# Fitting a nanobody to a helical face of a Solirubrobacter hydrolase

How can a binder grip a surface where small nonpolar patches lie among charged side chains? Covering the patches releases water, but burying a charge without a partner is costly. That was the problem at this mostly helical site on a HAD family hydrolase from Solirubrobacter.

Target sequence: MQRSDERWITFDCYGTLLDWQTAFRRILEPVADGRIEDLVHAFHAVEPEVQRDAPTASYKAILLEGVARASQRIGLDLAPADQERIVTEWGTIEAFPDTPGALGALRDAGWKLGILTNCDNDLFESTRAALGVEIDCVVTAEEIHSYKPALGHFEVFEARTGVDRANWVHAAVAWWHDMVPARDLGLRRVWVDREHSGHDASIVTAHIHDMASLPATVASL

Starting nanobody: QVQLQESGGGLVQAGGSLRLSCAASGRTSSIKSMGWFRQAPGKEREFVAAIRLKSGSTYDADSVKGRFAISRDNAKNTVYLQMNSLKPEDTAVYYCAASNFLAGLSREEFYQYWGQGTQVTVSS

A model of the two together, with the target as the first chain:
């Protein structure tokens, strides 16, 4: 198949473009018995364990099981209906304030926009409008039956769009799920390090801390 | 690697009671929850009740709340469904199911192991 000369920038979604952690706190705080921060910390500890225990599970299953294990670990015994809130209210997740403007600027500069996300189709669609612009290609974990950092999202995106890797930039917050596989594929990669997480930035193409800087950054690549 | 065996089904008059049992055997150490589903003739299979084995927390479908009670005996790897005040609309094949997950108790896609089912018939 002929490769396109179109320029593509692909993103992770949740944590990069959409502020899922603020939503997680808001959604579960009413049922966390004053311990929402303990629940958040426990969830971050157990989510990777759930993924290892059930690598083919849907993202909804990972979210629900993660909340269930996290709540049990901290001594909450959340009712099933309370645990379901993370899925049923997923659509209330909002973009980071800098996301819509940055995506708009990239589109105006001629970039095609893609999303490579470890999420289910319906969950992604429930939050798509929050991005504020049209996304030209989306690859979800549910669609391909695989999770980053496995290479499937990138390989499917490449095959579907015909993008030349020289015209392809990947931008994300996540080090292990996004920067590492992008490096392994030789892609230009922008680390949108919102959390200042301390990894060796010498191996990324550019190191920034918000989406607002991204349009200028990719113009200089 | 996990086998589930239901028992206790049968014919009962409306207003009566039955107690279903489901014994789990095999590699049961990974099972975190068990539940009951039912399928009436011509209908989709629907959730009835579930229990988290370690905590004993339970969840019941609205259609059976107050009439059915799920319980467990962890020493026997067995769950029970006590069905009281039975109605003709409770007539169905009842399936025991087990899951490696704590969550998703009403979602049949979260259950990895299924029994063969036991018939419950409630006569009017």
């Amino acid at each position: 198949m002929q490769r396109s000369d179109e320029r593509w920038i692909t993103f992770d979604c949740y944590g990069t473009l959409l502020d899922w952690q603020t939503a997680f706190r808001r959604i579960l705080e009413p049922v966390a018995d004053g311990r929402i921060e303990d629940l958040v910390h426990a969830f971050h500890a157990v989510e990777p364990e759930v993924q290892r225990d059930a690598p083919t599970a849907s993202y909804k299953a990972i979210l629900l099981e993660g909340v269930a294990r996290a709540s049990q670990r901290i001594g909450l015994d959340l009712a099933p209906a309370d645990q379901e809130r993370i899925v049923t209210e997923w659509g209330t997740i909002e973009a980071f304030p800098d996301t819509p403007g940055a995506l708009g600027a990239l589109r105006d500069a001629g970039w095609k926009l893609g999303i490579l996300t470890n999420c289910d189709n319906d969950l992604f669609e429930s939050t798509r409008a929050a991005l504020g612009v049209e996304i030209d290609c989306v690859v979800t974990a549910e669609e391909i039956h695989s999770y980053k950092p496995a290479l499937g999202h990138f390989e499917v995106f490449e095959a579907r769009t015909g993008v030349d890797r020289a015209n392809w930039v990947h931008a994300a917050v996540a080090w292990w799920h996004d920067m590492v596989p992008a490096r392994d594929l030789g892609l230009r990669r922008v680390w949108v390090d919102r959390e200042h997480s301390g990894h060796d930035a010498s191996i990324v193409t550019a190191h920034i801390h918000d989406m607002a800087s991204l349009p200028a950054t990719v113009a200089s690549l | 690697q996990v086998q589930l065996q239901e028992s206790g089904g049968g014919l009962v008059q409306a207003g009566g009671s039955l107690r279903l049992s489901c014994a789990a055997s095999g590699r049961t150490s990974s099972i975190k929850s068990m539940g009951w589903f039912r399928q009436a003739p011509g209908k989709e299979r629907e959730f009835v009740a579930a229990i988290r084995l370690k905590s004993g927390s339970t969840y019941d479908a609205d259609s059976v709340k107050g009439r059915f009670a799920i319980s467990r005996d962890n020493a026997k790897n067995t769950v029970y469904l006590q069905m009281n005040s039975l109605k003709p609309e409770d007539t169905a094949v009842y399936y025991c199911a087990a899951s490696n997950f704590l969550a998703g108790l009403s979602r049949e896609e979260f259950y990895q192991y299924w029994g063969q089912g036991t018939q419950v018939t409630v006569s009017s």

All structures and binding effects here were computed, not measured, so read them as predictions. Numbering is sequential along each chain and follows no antibody scheme.

At the start, the nanobody's CDR3 loop lay against the target helix bearing Leu64 and Glu65, while CDR2 reached the area around target Pro80. Each trial modified the best design so far, called the parent.

## 1. Ile31 to Thr, Lys32 to Tyr, Arg107 to Leu

Binder Ile31 had no stable contact, Lys32 grazed target Glu65 and Arg69, and Arg107 formed a salt bridge with target Glu84. The prediction was a large setback. The variant could not be placed reliably on the target. Losing the salt bridge may have contributed, though the mutations were not separated.

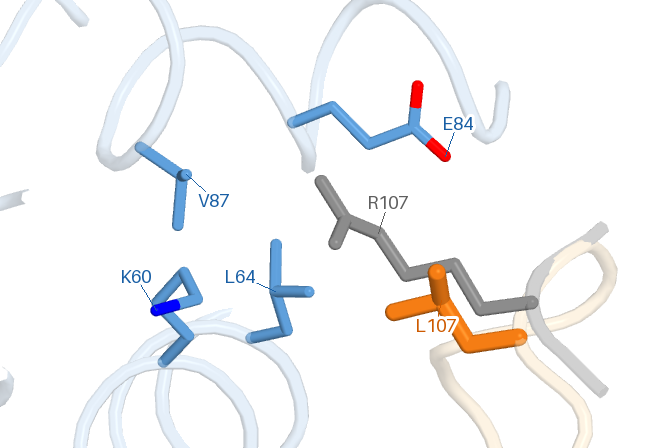
Arg107 to Leu, with the old side chain gray, the new one orange, and target Lys60, Leu64, Glu84 and Val87 blue. In every panel, a dashed line is a polar contact in that particular model; the description keeps to bonds found in a majority of the models.

## 2. Arg52 to His, Ser57 to Ala, Tyr59 to Thr

Binder Arg52 made a salt bridge to target Asp77 and hydrogen bonds to Gln83 and the Leu78 backbone. Binder Ser57 also bonded to Asp77, and Tyr59 rested on target Pro80. With these mutations, the modelled hold loosened. None of the replacements kept a stable contact, and binder Leu105 left Pro80, suggesting that this edge lost too much support at once.

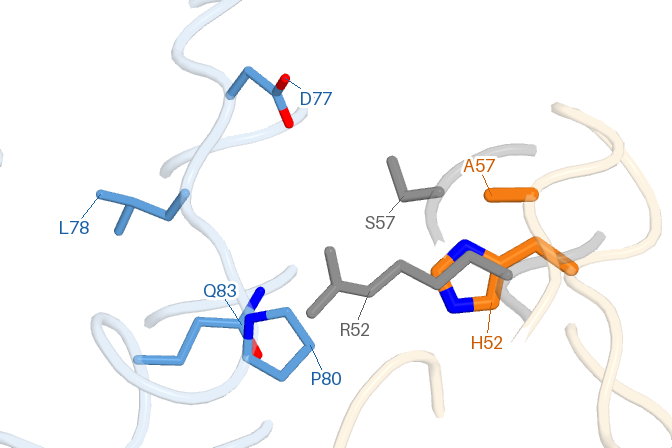
Arg52 to His and Ser57 to Ala, with target Asp77, Leu78, Pro80 and Gln83.

## 3. Asn100 to Gln, Leu102 to Gln, Ser106 to Ala

Binder Asn100 brushed target Glu65 and Arg69, while Ser106 had no stable contact. Binder Leu102 lay against target Ala68 and Arg69, its backbone hydrogen-bonded to Glu65. Predicted affinity improved, and this variant became the parent.

Gln102 kept the backbone bond and Ala68 contact and added a hydrogen bond to target Gln72. Gln100 grazed target Asp53 and Ala54, Ala106 stayed free, and binder Phe101 gained target Ala61, although CDR2 lost its bonds to target Asp77 and Leu78. An amide at 102 plausibly suited the polar surroundings, but it was not tested alone.

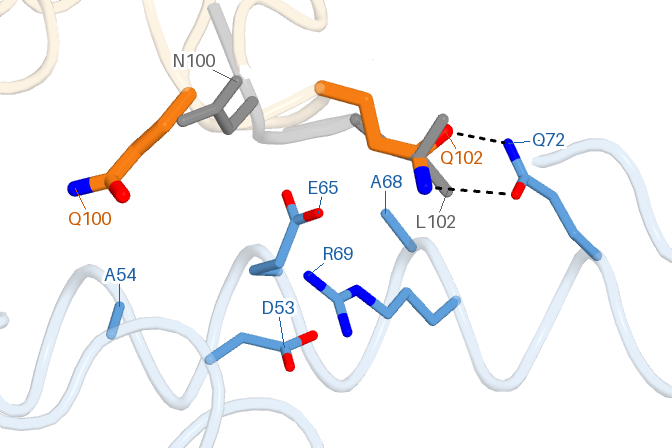
Leu102 to Gln and Asn100 to Gln, with target Asp53, Ala54, Glu65, Ala68, Arg69 and Gln72.

## 4. Phe101 to Gln, Ala103 to Leu

Binder Phe101 covered target Ala54, Ala61 and Glu65. Binder Ala103 sat against target Leu64 and bonded through its backbone to Glu65. Predicted binding was far weaker than the parent's. No dependable binding geometry emerged, perhaps because of lost aromatic packing, crowding at 103, or both.

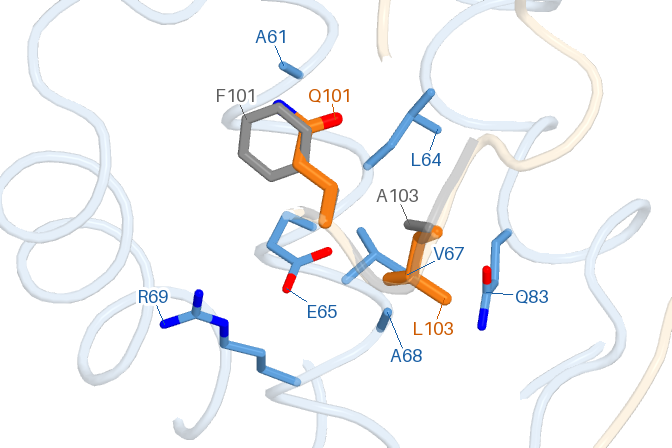
Ala103 to Leu and Phe101 to Gln, overlaid on the parent's pose near target Ala61, Leu64, Glu65 and Ala68.

## 5. Tyr59 to Met

Binder Tyr59 rested on target Pro80. Under this mutation, computed binding was essentially unaffected, and the parent was kept. Met59 only skimmed Pro80, suggesting that the ring's contact was dispensable.

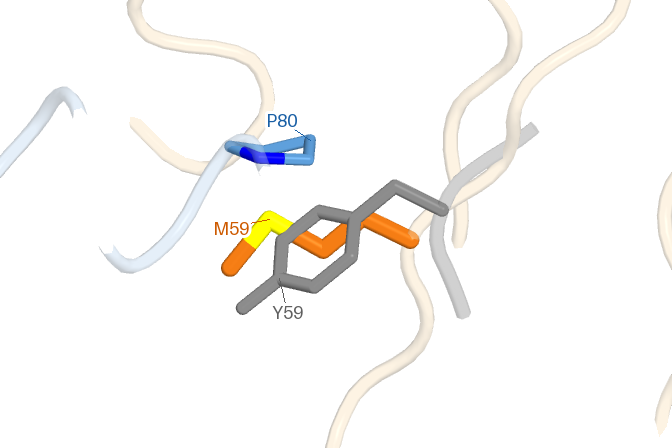
Tyr59 to Met, beside target Pro80.

## 6. Ala103 to Trp

Binder Ala103 touched target Leu64, with its backbone bonded to Glu65. This mutation was a large predicted setback. The model found no convincing placement. With the backbone so close to the helix, there was probably no room for tryptophan, or for the leucine in trial 4.

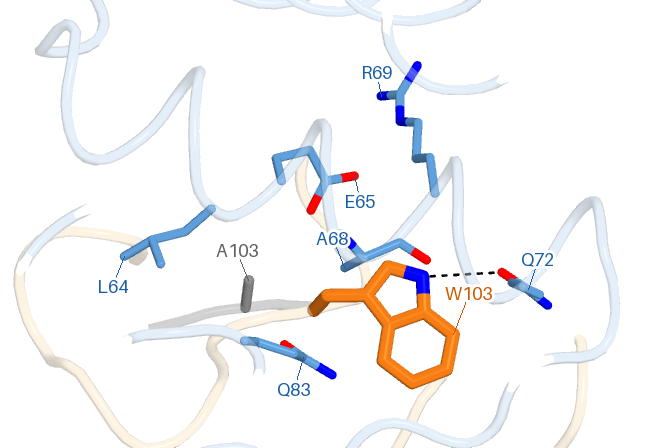
Ala103 to Trp, near target Leu64, Glu65, Ala68 and Gln83.

## 7. Phe101 to Leu

The binder's Phe101 ring spanned target Ala54, Ala61 and Glu65. With leucine there, the predicted grip loosened sharply. Leu101 retained only Glu65, and binder Gln102 lost target Ala68. Hydrophobicity alone was apparently insufficient, since the small alanines left a surface that a broad, flat ring could cover better.

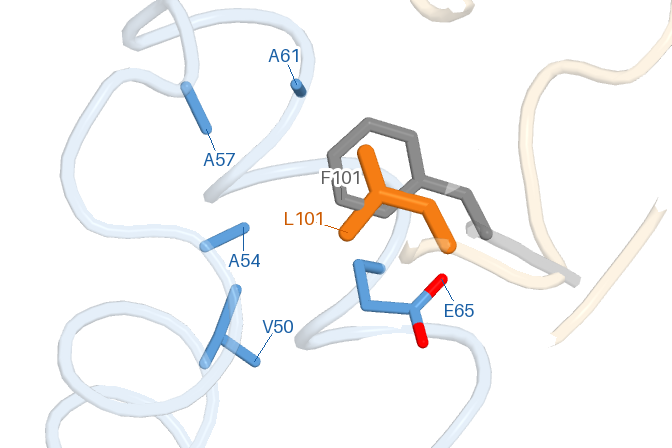
Phe101 to Leu, with target Val50, Ala54, Ala57, Ala61 and Glu65.

## 8. Gln102 to Pro, Leu105 to Trp

Binder Gln102 touched target Ala68 and bonded to Glu65 and Gln72, while Leu105 grazed target Pro80. Computed affinity declined steeply. The binding arrangement became uncertain. Proline lacks the backbone NH needed to donate a bond to Glu65, although the bulky tryptophan may also have interfered.

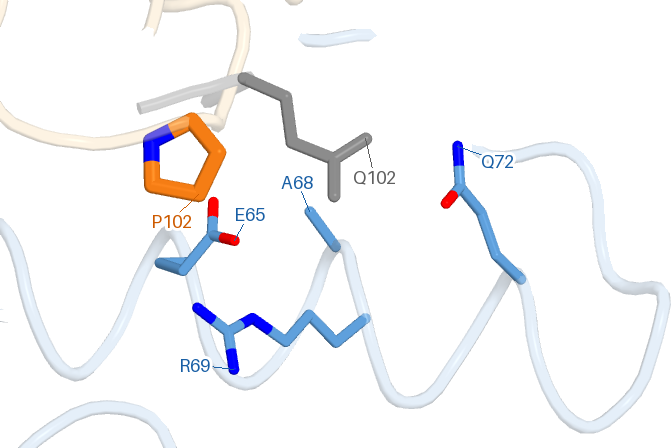
Gln102 to Pro, with target Glu65, Ala68, Arg69 and Gln72.

## 9. Lys32 to Tyr, Arg52 to Ser, Gln102 to Leu

Binder Lys32 sat near the similarly charged target Arg69, Arg52 skimmed target Pro80 and Gln83, and Gln102 engaged target Glu65, Ala68 and Gln72. With these mutations in place, predicted binding was weaker than the parent's.

Tyr32 brushed Glu65, and Ser52 had no lasting contact. Leu102 lay against Glu65 and kept the backbone bond, but lost Ala68 and Gln72. That loss may have outweighed any relief of charge repulsion.

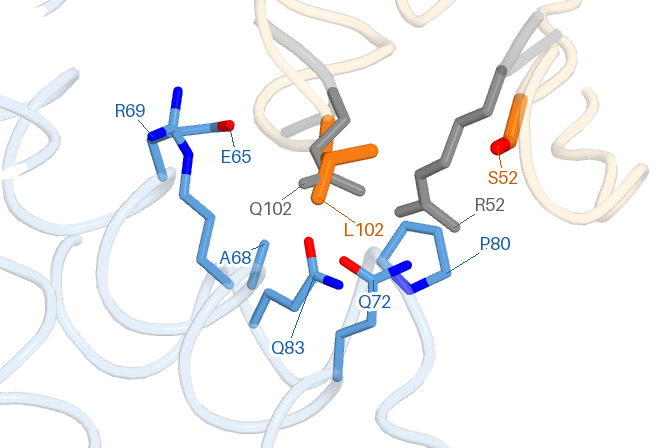
Gln102 to Leu and Arg52 to Ser, near target Glu65, Ala68, Gln72, Pro80 and Gln83.

## 10. Tyr59 to Glu, Arg107 to Ser, Phe110 to His

Binder Tyr59 met target Pro80, Arg107 lay along target Leu64 and paired with Glu84, and Phe110 covered target Lys60, Ala61 and Leu64. Modelled binding was far worse. No trustworthy complex emerged, possibly because a salt bridge and nonpolar packing were removed together.

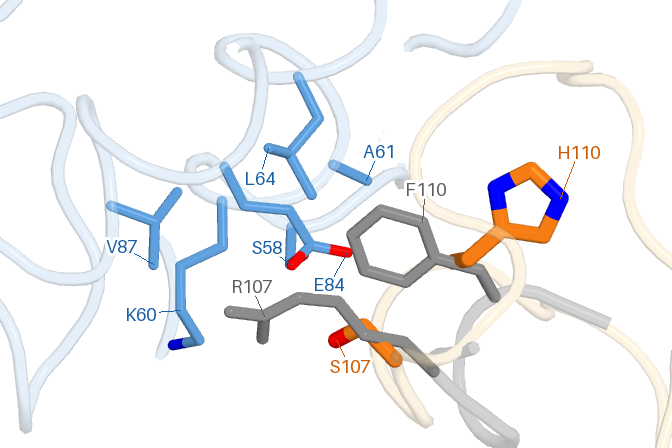
Phe110 to His and Arg107 to Ser, near target Lys60, Ala61, Leu64 and Glu84.

## 11. Tyr59 to Pro, Gly104 to Ala, Phe110 to Leu

Binder Tyr59 touched target Pro80, Gly104 grazed target Leu64 and Glu84, and Phe110 spanned target Lys60, Ala61 and Leu64. The computed result was a major setback. Pro59 still met Pro80, but Ala104 had no stable contact and Leu110 reached only Ala61. Reduced coverage at 110 was a plausible cause, as was backbone strain from the other mutations.

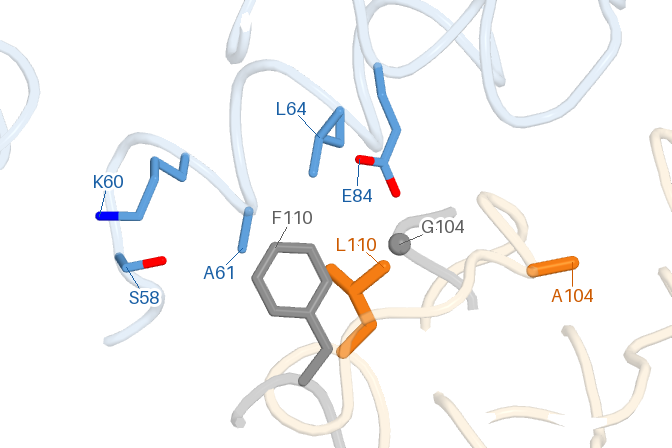
Phe110 to Leu and Gly104 to Ala, near target Lys60, Ala61, Leu64 and Glu84.

## 12. Arg52 to Thr

In the parent, binder Arg52 made only glancing contact with target Pro80 and Gln83. With threonine, the predicted hold tightened, and the mutation was carried forward. Thr52 had no stable contact itself, but binder Leu105 settled onto Pro80. Removing a long, underused side chain may have let its neighbours sit better.

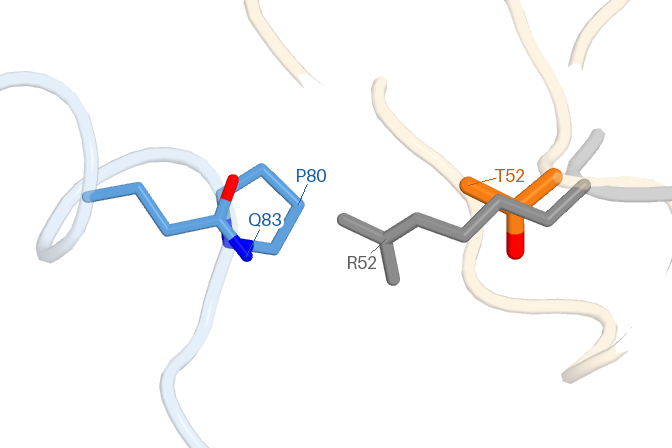
Arg52 to Thr, with target Pro80 and Gln83.

## 13. Gln102 to His, Glu109 to Trp

Binder Gln102 engaged target Glu65, Ala68 and Gln72, while Glu109 just reached target Lys60. For this variant, predicted affinity fell sharply.

The nanobody shifted. Trp109 made a backbone hydrogen bond with target Ser58 and covered Lys60, Ala61, Leu64 and Val87, and binder Gln100 and Phe101 also gained contacts. However, His102 merely brushed Glu65, binder Leu105 left target Pro80, and binder Arg107 left Leu64. The new packing apparently could not repay the interactions it displaced.

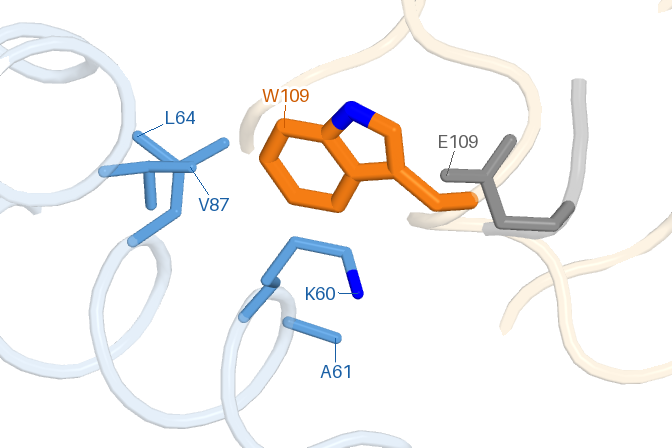
Glu109 to Trp, with target Lys60, Ala61, Leu64 and Val87.

## 14. Arg107 to Ser

Binder Arg107 lay against target Leu64 and paired with Glu84. With serine in place, modelled binding was far weaker than the parent's. Ser107 held neither residue. Binder Phe101 gained target Ala57, but Gln102 and Leu105 lost target Ala68 and Pro80, respectively. Arginine probably supplied both reach and charge, consistent with trials 1 and 10.

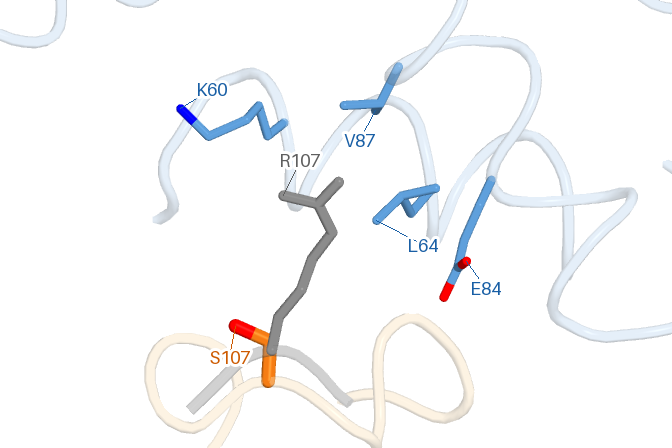
Arg107 to Ser, with target Lys60, Leu64, Glu84 and Val87.

## 15. Ser57 to Thr, Tyr59 to Met

Binder Ser57 grazed target Pro80, while Tyr59 rested against it. Under this pair, predicted binding was better, and both mutations joined the parent. Thr57 now pressed against Pro80, and Met59 touched it lightly. Because Met59 alone had been neutral in an earlier parent, threonine's extra methyl group was a plausible contributor, though it was never tested separately.

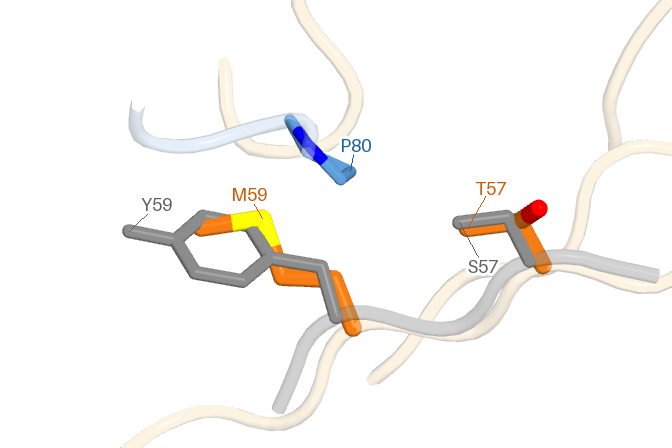
Tyr59 to Met and Ser57 to Thr, beside target Pro80.

## 16. Lys32 to Trp, Phe101 to Arg

Binder Lys32 lay near target Arg69, and Phe101 covered target Ala54, Ala61 and Glu65. The prediction was a severe setback. The variant had no reliable docking position. Arginine likely suited the alanine patch poorly despite the nearby glutamate, but Trp32 may have shared the blame.

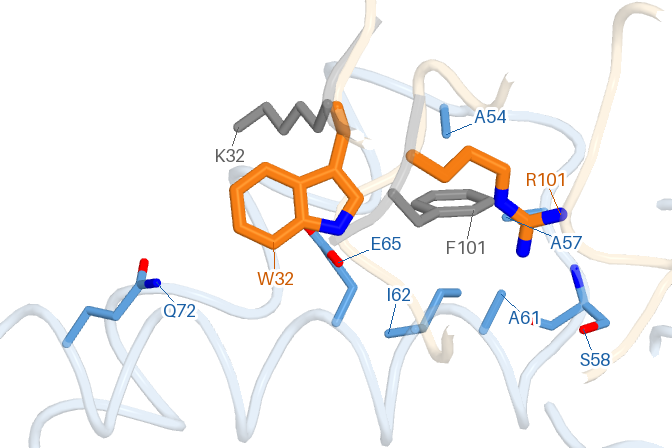
Phe101 to Arg and Lys32 to Trp, overlaid on the parent's pose near target Ala54, Ala61, Glu65 and Gln72.

## 17. Phe101 to Val

Binder Phe101 lay across target Ala54, Ala61 and Glu65. With valine, the computed hold loosened greatly. Val101 kept only Glu65, binder Thr57 and Gln102 lost target Pro80 and Ala68, respectively, and binder Lys32 moved away from target Arg69. Like leucine, valine seemed unable to fill the ring's place.

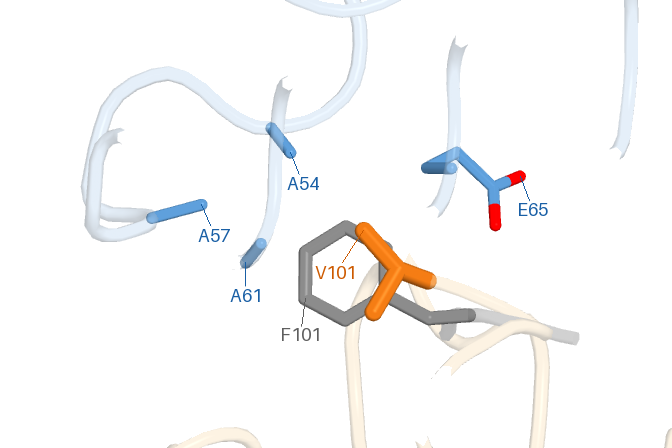
Phe101 to Val, with target Ala54, Ala57, Ala61 and Glu65.

## What the predictions favored

The best design came from trial 15 and was predicted to bind far better than the start. It carried Arg52 to Thr, Ser57 to Thr, Tyr59 to Met, Asn100 to Gln, Leu102 to Gln and Ser106 to Ala.

Final nanobody: QVQLQESGGGLVQAGGSLRLSCAASGRTSSIKSMGWFRQAPGKEREFVAAITLKSGTTMDADSVKGRFAISRDNAKNTVYLQMNSLKPEDTAVYYCAASQFQAGLAREEFYQYWGQGTQVTVSS

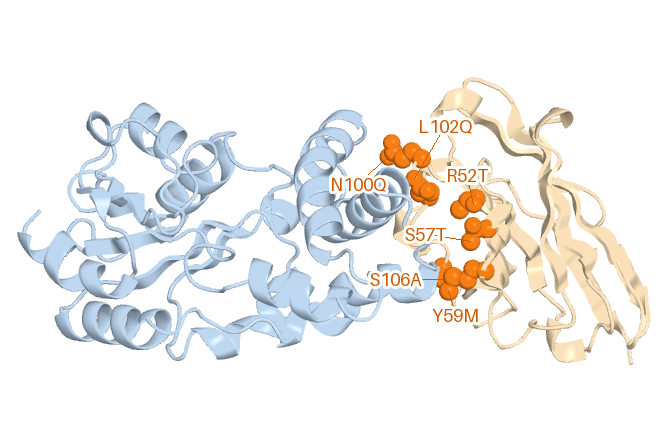
The final complex, with the target pale blue, the binder pale orange and the changed side chains as orange spheres.

CDR3 carried the modelled interface. Single mutations made the clearest case for an aromatic ring at binder position 101 over target Ala54 and Ala61, a small residue at 103 against target Leu64, and arginine at 107 paired with target Glu84. Combined mutations suggested keeping glutamine at 102 for target Gln72, phenylalanine at 110 across target Lys60, Ala61 and Leu64, and the backbone bonds from 102 and 103 to target Glu65.

In CDR2, near target Pro80, the predictions favored threonine at 52, and threonine at 57 alongside methionine at 59. They disfavored smaller aliphatic residues at 101, bulk at 103, loss of the long positive side chain at 107, and extra packing gained at the expense of the central hydrogen bonds.